Client: The target is a universal stress protein, or possibly one domain of it, and the binder is a nanobody.

The target sequence is: MYTILAPLDNDVDRATNQREFISELPSDPADVRIVLTHILEAAEREAPESMQRPDRVQTVKDVKADLEAEGYDVDVVEASTPPAEGILDLTNEVDSDLVVMGGRKRSPAGKALFGSVTQSVILDSEVPVVVAGDESRE

The starting nanobody is: QVQLAESGGGLVQPGGSLRLSCSASGGDFTDYTMGWYRQAPGKQRELVASIVSSSVGYTNYADSVKGRFTISRDNVEKRVYLEMNNLKPEDTAVYYCNANDTDDNYWGQGTQVTVSS

In silico complex, binder last:
């Protein structure tokens, strides 16, 4: 069983890019387990903990539903804060083989356009990290 | 670096309406979740409404304002709005525009809304 961790923020376009990357892998969905989590935005981290759960997040709900409809086994798991450390800890906790992050879709010149959470995950991850962009739709 | 400027606050009678506007400059406006927060005297700042950065534009509202307030954004003009209808005295607060993502958190200076007879 191959396990993919896909942390999602609130941006629907980035979340769609992550889902499409997973959907386009040359693999049988029955051989892949997907773990989704939410990357809390700065203002969300100031809210009460009950409002921070990933199963309440619209992008997480939509991606989960779409991937399950394609035959993937999908779990939603909460990551600790701060977000980069939480993602790295979760990668180990679920024995992830791959982390799929969302990227900005506006840079066809090959320039990596991603924030500090993604940069930290790339630098410190012990497993491969993909940054999914719009160009994966080609 | 994003700078936010609110306008449209004022004094209104209960049951009245106001439209708040927030203009953004600097940065890439479309990268941020935009929101309106409010803070009444002696209370913590609380979320009123938010609208995500994507083309789909999912919204979230505090329970106390659902059905009365509507958030929207104009990505071309780099503005976010809050239509406030059927205003109540408990809506009295300073209203702040917010732009945030996982790393950045920008606030305006606020605009006062007072609902009073």
């Amino acid at each position: 069983m191959y396990t993919i961790l896909a942390p999602l923020d609130n941006d629907v376009d980035r979340a769609t890019n992550q889902r499409e990357f997973i959907s386009e892998l040359p693999s049988d969905p029955a051989d892949v387990r997907i773990v989704l989590t939410h990357i809390l935005e700065a203002a969300e981290r100031e809210a009460p903990e009950s409002m921070q759960r990933p199963d309440r997040v619209q992008t997480v709900k939509d991606v989960k539903a779409d991937l399950e409809a394609e035959g993937y086994d999908v779990d939603v798991v909460e990551a600790s804060t701060p977000p980069a450390e939480g993602i790295l800890d979760l990668t180990n906790e679920v024995d992830s083989d791959l982390v799929v992050m969302g990227g900005r879709k506006r840079s066809p010149a090959g320039k990596a356009l991603f924030g500090s959470v993604t940069q930290s995950v790339i630098l410190d991850s012990e497993v491969p990290v993909v940054v999914a962009g719009d160009e994966s739709r080609e | 670096q994003v700078q936010l400027a609110e306008s449209g606050g004022g004094l209104v009678q209960p049951g009245g309406s106001l439209r708040l506007s927030c203009s953004a400059s600097g940065g890439d406006f479309t990268d941020y979740t935009m929101g309106w927060y409010r803070q009444a005297p002696g209370k913590q700042r609380e979320l009123v409404a938010s609208i995500v950065s994507s083309s789909v534009g999912y919204t979230n509202y505090a329970d106390s304002v659902k059905g009365r307030f509507t958030i929207s954004r104009d990505n071309v003009e780099k503005r976010v709005y809050l239509e406030m209808n059927n205003l109540k005295p408990e809506d009295t607060a300073v209203y702040y525009c917010n732009a945030n993502d996982t790393d950045d958190n920008y606030w305006g200076q606020g605009t006062q809304v007072t609902v009073s007879s």

Where does it sit?

Consultant: On a largely acidic patch of loops and helices. Numbering each chain sequentially, CDR2 meets target residues Asn10 to Asp13, Gln58 and Asp62, CDR3 lies along Ile39 to Arg45 and reaches Ser116, and CDR1 touches Glu41 and Arg104. Every structure and outcome here is a computed prediction, with no assay behind it.

Client: What happens with histidine in place of the nanobody's Ser55 and threonine in place of Asp103?

Consultant: Predicted affinity falls. Ser55 in CDR2 hydrogen-bonds to target Asp13, and Asp103 in CDR3 to target Ser116. The variant has no reliable pose, so its contacts are unknown, and the starting sequence remains the working design.

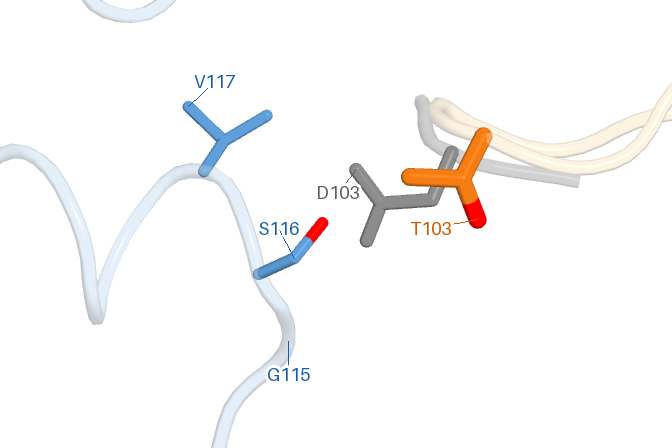
Threonine in place of Asp103 near target Ser116, with the old side chain gray, the new one orange and target residues blue. In every panel, a dashed line is a polar contact in that particular model; the text counts only contacts that most of the models share.

Client: And glycine in place of Ser54, with glutamate in place of Thr102?

Consultant: This comes out far ahead in the prediction and becomes the working design. Ser54 rested against target Asp11 and Val12; glycine makes a backbone hydrogen bond to Asp11. Thr102 lay against target Ile39 and Glu41; glutamate keeps Ile39 and the backbone bond to Arg45, and reaches Val117 and, through a salt bridge, Arg104. Greater reach may outweigh its repulsion from target Asp9, but either substitution could account for the gain.

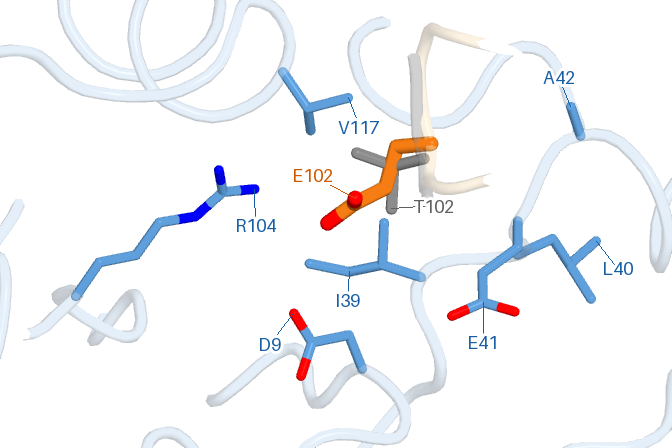
Glutamate in place of Thr102, with target Asp9, Ile39, Arg104 and Val117.

Client: What about aspartate in place of Ser53 and asparagine in place of Asp103?

Consultant: Predicted affinity falls sharply, and no dependable pose emerges. Ser53 hydrogen-bonds to target Asp11, which an aspartate might repel, while asparagine removes the charge from Ser116's binder partner. Neither explanation is isolated.

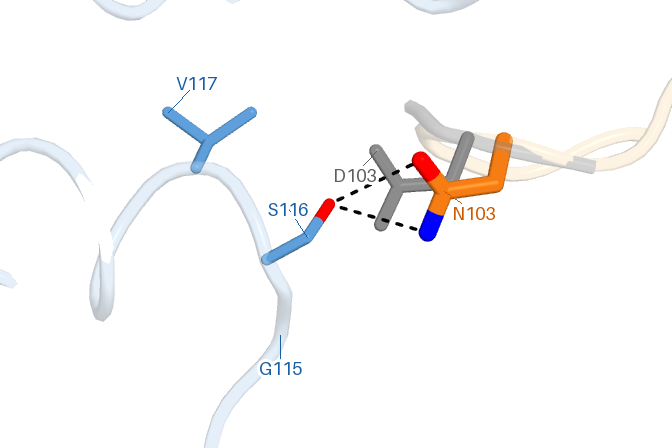
Asparagine in place of Asp103, beside target Gly115, Ser116 and Val117.

Client: Threonine in place of Val52, alone?

Consultant: Predicted affinity rises, and the working design takes it on. Both side chains sit against target Asn10, and a hydroxyl may suit that polar neighbour better than a methyl, though no new hydrogen bond appears. Elsewhere in CDR2, Tyr58 gains contact with target Thr59 and Val56 eases away from target Val12.

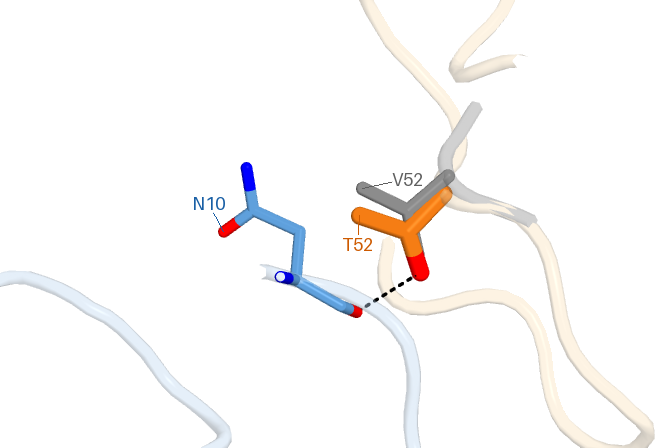
Threonine in place of Val52, next to target Asn10.

Client: How does leucine in place of Glu102 do?

Consultant: It comes out behind in the prediction. Leucine keeps the Arg45 backbone bond and the Val117 contact on the target, adds Ile39 and Glu41, and avoids the repulsion from Asp9. Those contacts don't explain the loss, which suggests this spot favors a polar tip over extra hydrophobic packing.

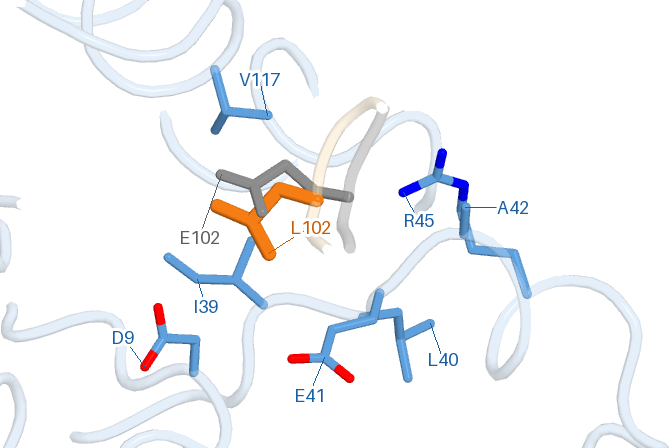
Leucine in place of Glu102, among target Ile39, Glu41, Arg45 and Val117.

Client: Tyrosine in place of Thr33, plus methionine in place of Asn105?

Consultant: The prediction puts that design far behind. In CDR1, Thr33's hydrogen bond to target Glu41 gives way to a ring lying against Glu41 and Glu44. In CDR3, methionine touches target Ala42 and Ala43 but lacks Asn105's bond to Glu46. Binder Asn100 and Asp103 also lose bonds to the target backbone, so packing seems a poor trade here.

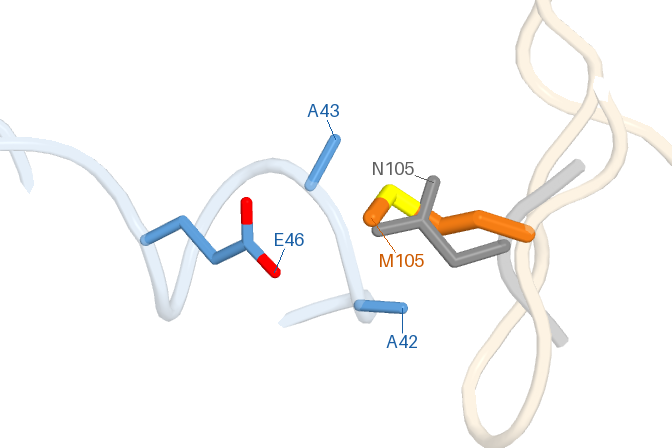
Methionine in place of Asn105, with target Ala42, Ala43 and Glu46.

Client: Suppose we take tryptophan in place of Asn100 and glutamine in place of Glu102?

Consultant: There is a large fall in predicted affinity. Tryptophan gives up Asn100's bonds to the backbone of target Ala42 and Ala43 and bonds to Glu41, which binder Thr33 loses. Glutamine bonds to target Asp9 but leaves Arg45 and Val117. Binder Asp31 also loses its salt bridge to target Arg104, so the bulky ring may be displacing its neighbours.

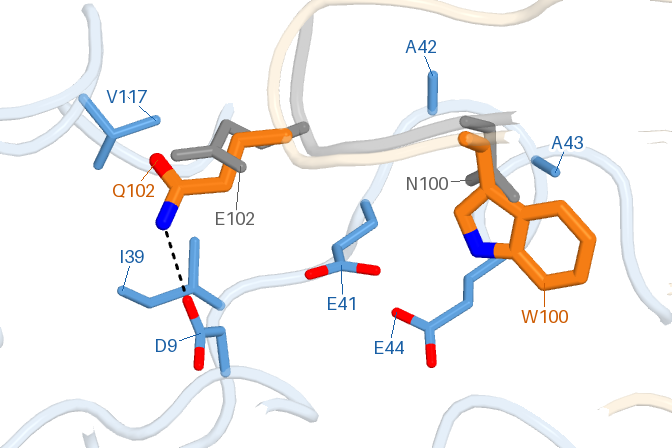
Glutamine in place of Glu102 and tryptophan in place of Asn100, with target Asp9, Glu41 and Ala43.

Client: Histidine in place of Tyr58, with phenylalanine in place of Glu102?

Consultant: Predicted affinity falls steeply. Tyr58 covers target Val12, Gln58 and Thr59 and hydrogen-bonds to Asp62; the shorter histidine keeps only Gln58. Phenylalanine adds packing on target Asp9, Ile39 and Glu41, but a nonpolar ring may be ill suited between two carboxylates.

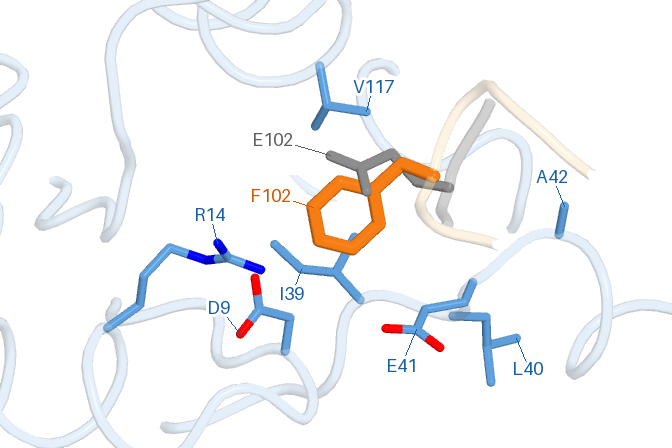
Phenylalanine in place of Glu102, among target Asp9, Ile39, Glu41 and Val117.

Client: What of arginine in place of Ser55 and threonine in place of Glu102?

Consultant: That lands far behind in the prediction. Arginine keeps the backbone bond to target Asp13 and swaps serine's side-chain bond for a salt bridge, which looks attractive. Threonine, however, retains only the bond to target Arg45 and no longer reaches Val117.

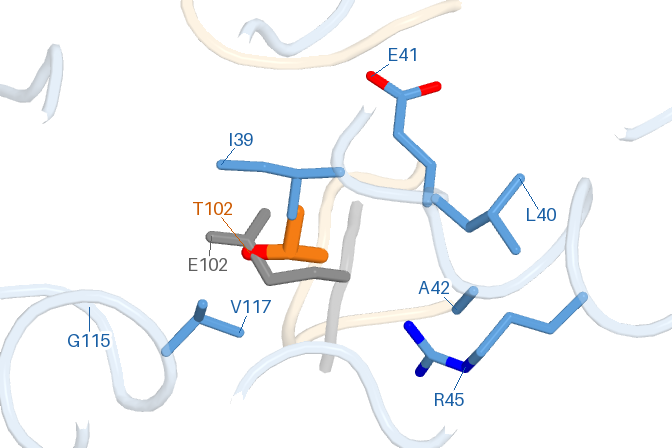
Threonine in place of Glu102, with target Ile39, Arg45 and Val117.

Client: And glutamate in place of both Asp31 and Asp101?

Consultant: Predicted affinity falls a long way. Glu31 trades a salt bridge with target Arg104 for one with Arg14 and comes near the like-charged Asp11. Glu101 takes over Arg104 but abandons the backbone pairing with target Ala42. Binder Glu102 loses its Arg45 bond and Asp103 its Ser116 bonds, suggesting that the longer side chains pull CDR3 out of position.

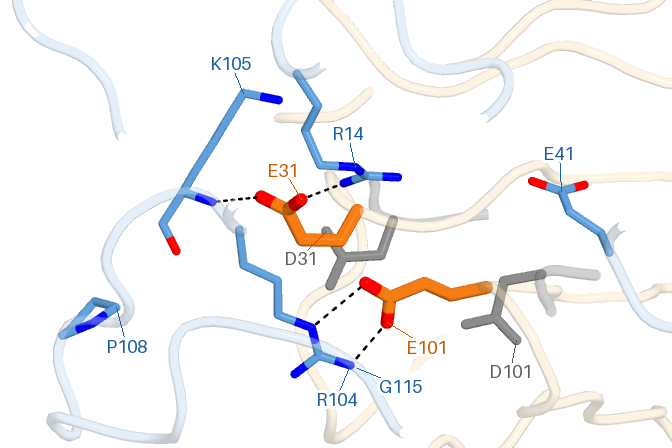
Glutamate in place of Asp31 and Asp101, with target Arg14, Glu41 and Arg104.

Client: Glycine in place of Tyr58, aspartate in place of Glu102 and phenylalanine in place of Asp103?

Consultant: The design comes out far behind in the prediction, without a trustworthy pose. It removes the ring covering target Val12, shortens the side chain reaching Val117 and discards the carboxylate bonded to Ser116. Any of these could matter.

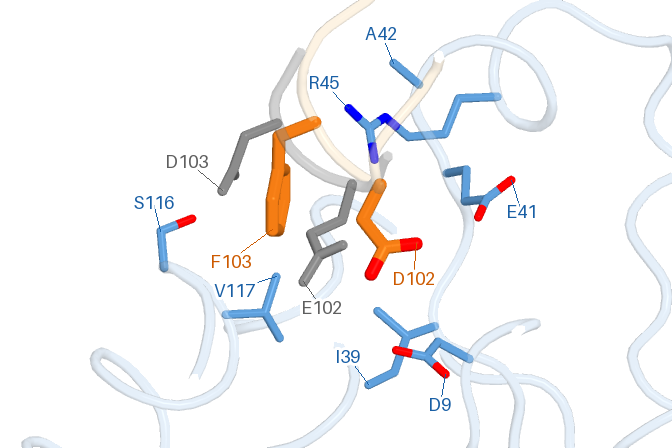
Aspartate in place of Glu102 and phenylalanine in place of Asp103, laid onto the working design's pose near target Arg45, Ser116 and Val117.

Client: Arginine in place of Val56, together with asparagine in place of Asp101?

Consultant: Predicted affinity holds about level, so the working design stays. Either residue at 56 only grazes target Val12, and asparagine preserves the backbone pairing with Ala42. Binder Glu102 gains bonds to the backbone of target Ser116 and Val117, perhaps offset by Asn105 losing target Glu46.

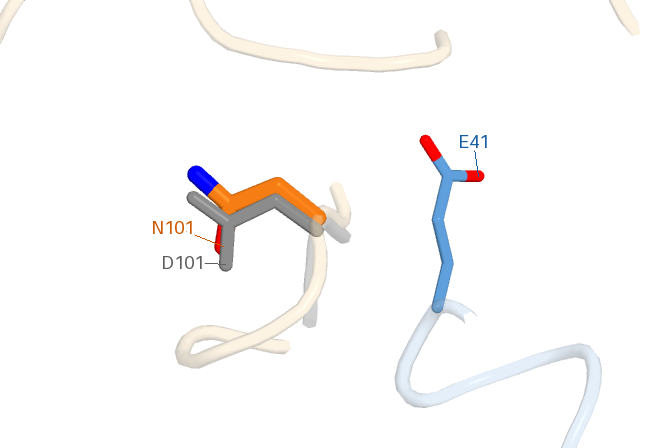
Asparagine in place of Asp101, near target Glu41.

Client: How about tyrosine in place of Val56, serine in place of Asn100 and asparagine in place of Asp101?

Consultant: That comes out ahead in the prediction, and all three enter the working design. Tyr56 hardly meets target Val12. Serine keeps the bond to target Ala43 while dropping the one to Ala42, whose backbone still pairs with Asn101. Glu102 again bonds to target Ser116 and Val117, and this time Asn105 keeps Glu46 and adds Ala43. A smaller residue at 100 may let CDR3 settle, though the credit can't be assigned.

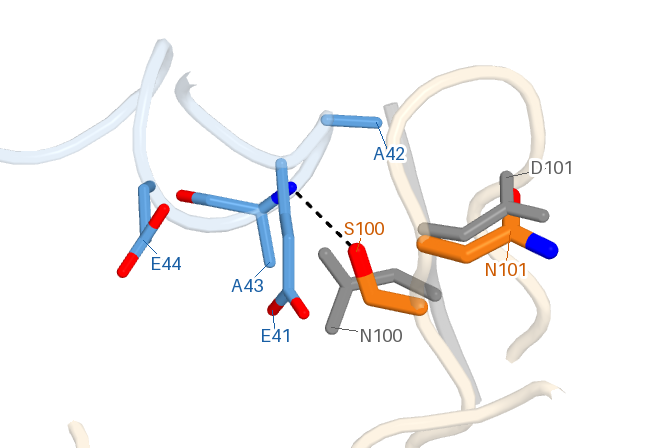
Serine in place of Asn100 and asparagine in place of Asp101, along target Glu41 to Glu44.

Client: Then arginine in place of Ser55 and aspartate in place of Asn101?

Consultant: Predicted affinity falls. Arginine again replaces serine's side-chain bond to target Asp13 with a salt bridge, and aspartate keeps the Ala42 pairing. The contacts leave the cause unclear; a flexible arginine or extra negative charge near target Glu41 might be costly.

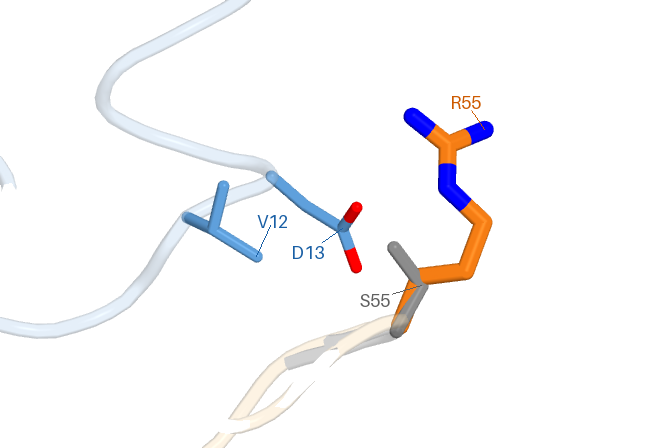
Arginine in place of Ser55, beside target Val12 and Asp13.

Client: Valine in place of Tyr56, histidine in place of Tyr58 and alanine in place of Glu102?

Consultant: In the prediction it finishes far behind. Position 56 remains marginal, but histidine again keeps only target Gln58. Alanine holds the Arg45 backbone bond while losing target Gly115, Ser116 and Val117, so two separate parts of the interface thin out.

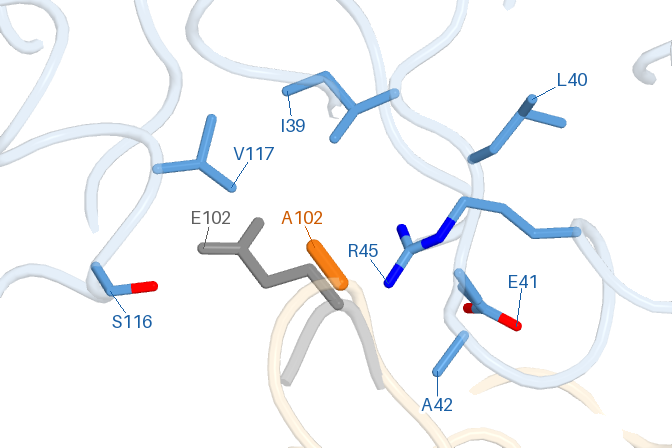
Alanine in place of Glu102, with target Arg45, Ser116 and Val117.

Client: What about histidine in place of Ser100 and arginine in place of the nanobody's Asp104?

Consultant: Predicted affinity falls markedly. Like tryptophan, histidine bonds to target Glu41 instead of the Ala43 backbone. Position 104 scarcely contacts target Ala42 either way, which points toward the ring at 100, although the charge reversal could contribute.

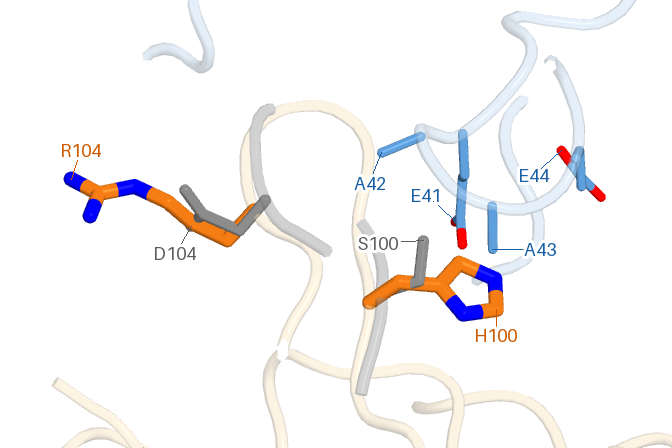
Histidine in place of Ser100 and arginine in place of Asp104, along target Glu41 to Glu44.

Client: Alanine in place of Ser53, aspartate in place of Asn101 and threonine in place of Glu102?

Consultant: This design comes out behind in the prediction. Alanine touches target Asp11 without serine's hydrogen bond; binder Gly54 loses its bond there too, and Asp31 nears that like charge. Aspartate keeps the Ala42 pairing, while threonine meets target Ile39 and Arg45 but misses Gly115 to Val117.

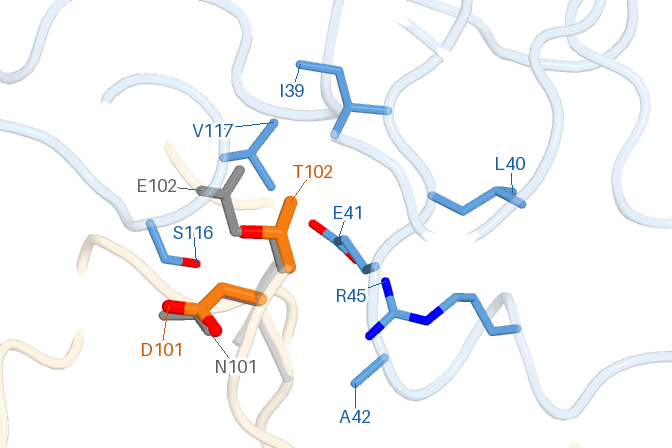
Threonine in place of Glu102 and aspartate in place of Asn101, with target Ile39, Ala42 and Val117.

Client: And valine in place of Thr33?

Consultant: Predicted affinity falls. Valine is similar in shape but has no hydroxyl, and it rests on target Asn10 instead of bonding to Glu41. Binder Ser100 picks up Glu41 and Tyr56 closes on Val12, apparently without making up for it.

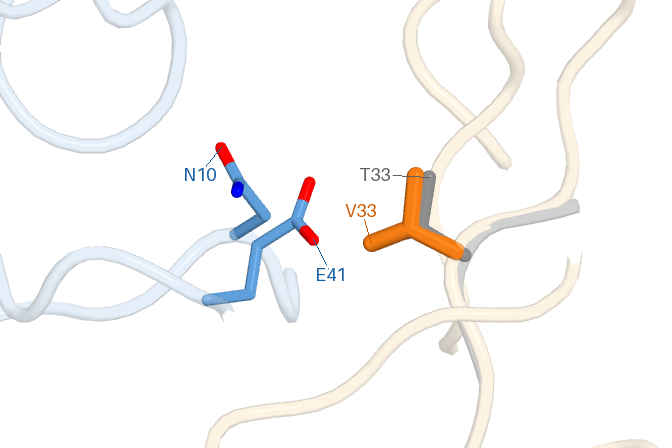
Valine in place of Thr33, with target Asn10 and Glu41.

Client: Which design is best overall?

Consultant: The one carrying Thr52, Gly54, Tyr56, Ser100, Asn101 and Glu102. Its predicted affinity is far above the start's, and its modelled interface is confident.

Its sequence is: QVQLAESGGGLVQPGGSLRLSCSASGGDFTDYTMGWYRQAPGKQRELVASITSGSYGYTNYADSVKGRFTISRDNVEKRVYLEMNNLKPEDTAVYYCNASNEDDNYWGQGTQVTVSS

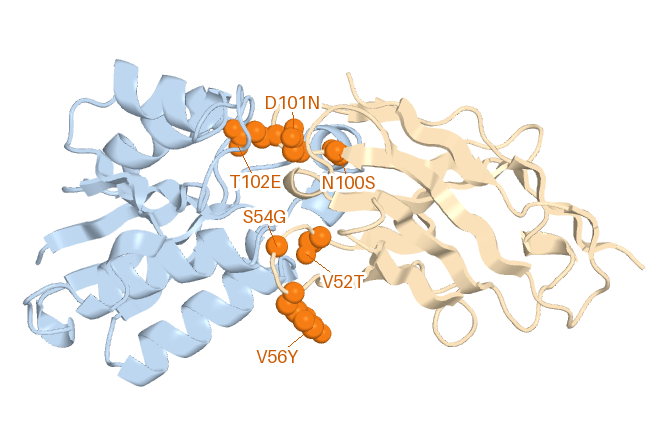
The final complex, with the target pale blue, the binder pale orange and the side chains that differ from the start as orange spheres.

Client: So what does this target want from a binder?

Consultant: The predictions favor mostly small, polar side chains. In CDR2, that means threonine at 52 against target Asn10, serine at 53 and glycine at 54 for Asp11, and serine at 55 for Asp13, alongside Tyr58's ring spanning target Val12 and Asp62. In CDR1, they favor Thr33's hydroxyl for target Glu41, and aspartates at 28 and 31 for Arg104.

In CDR3, they favor a small residue at 100, backbone pairing with target Ala42 at 101, Glu102 reaching the backbone of Ser116 and Val117, Asp103 for Ser116 and Asn105 for Glu46. They disfavor a nonpolar residue at 33 or 102 and, on evidence from combined substitutions, rings at 100, arginine at 55, shorter side chains at 58 or 102, and replacing Asp103.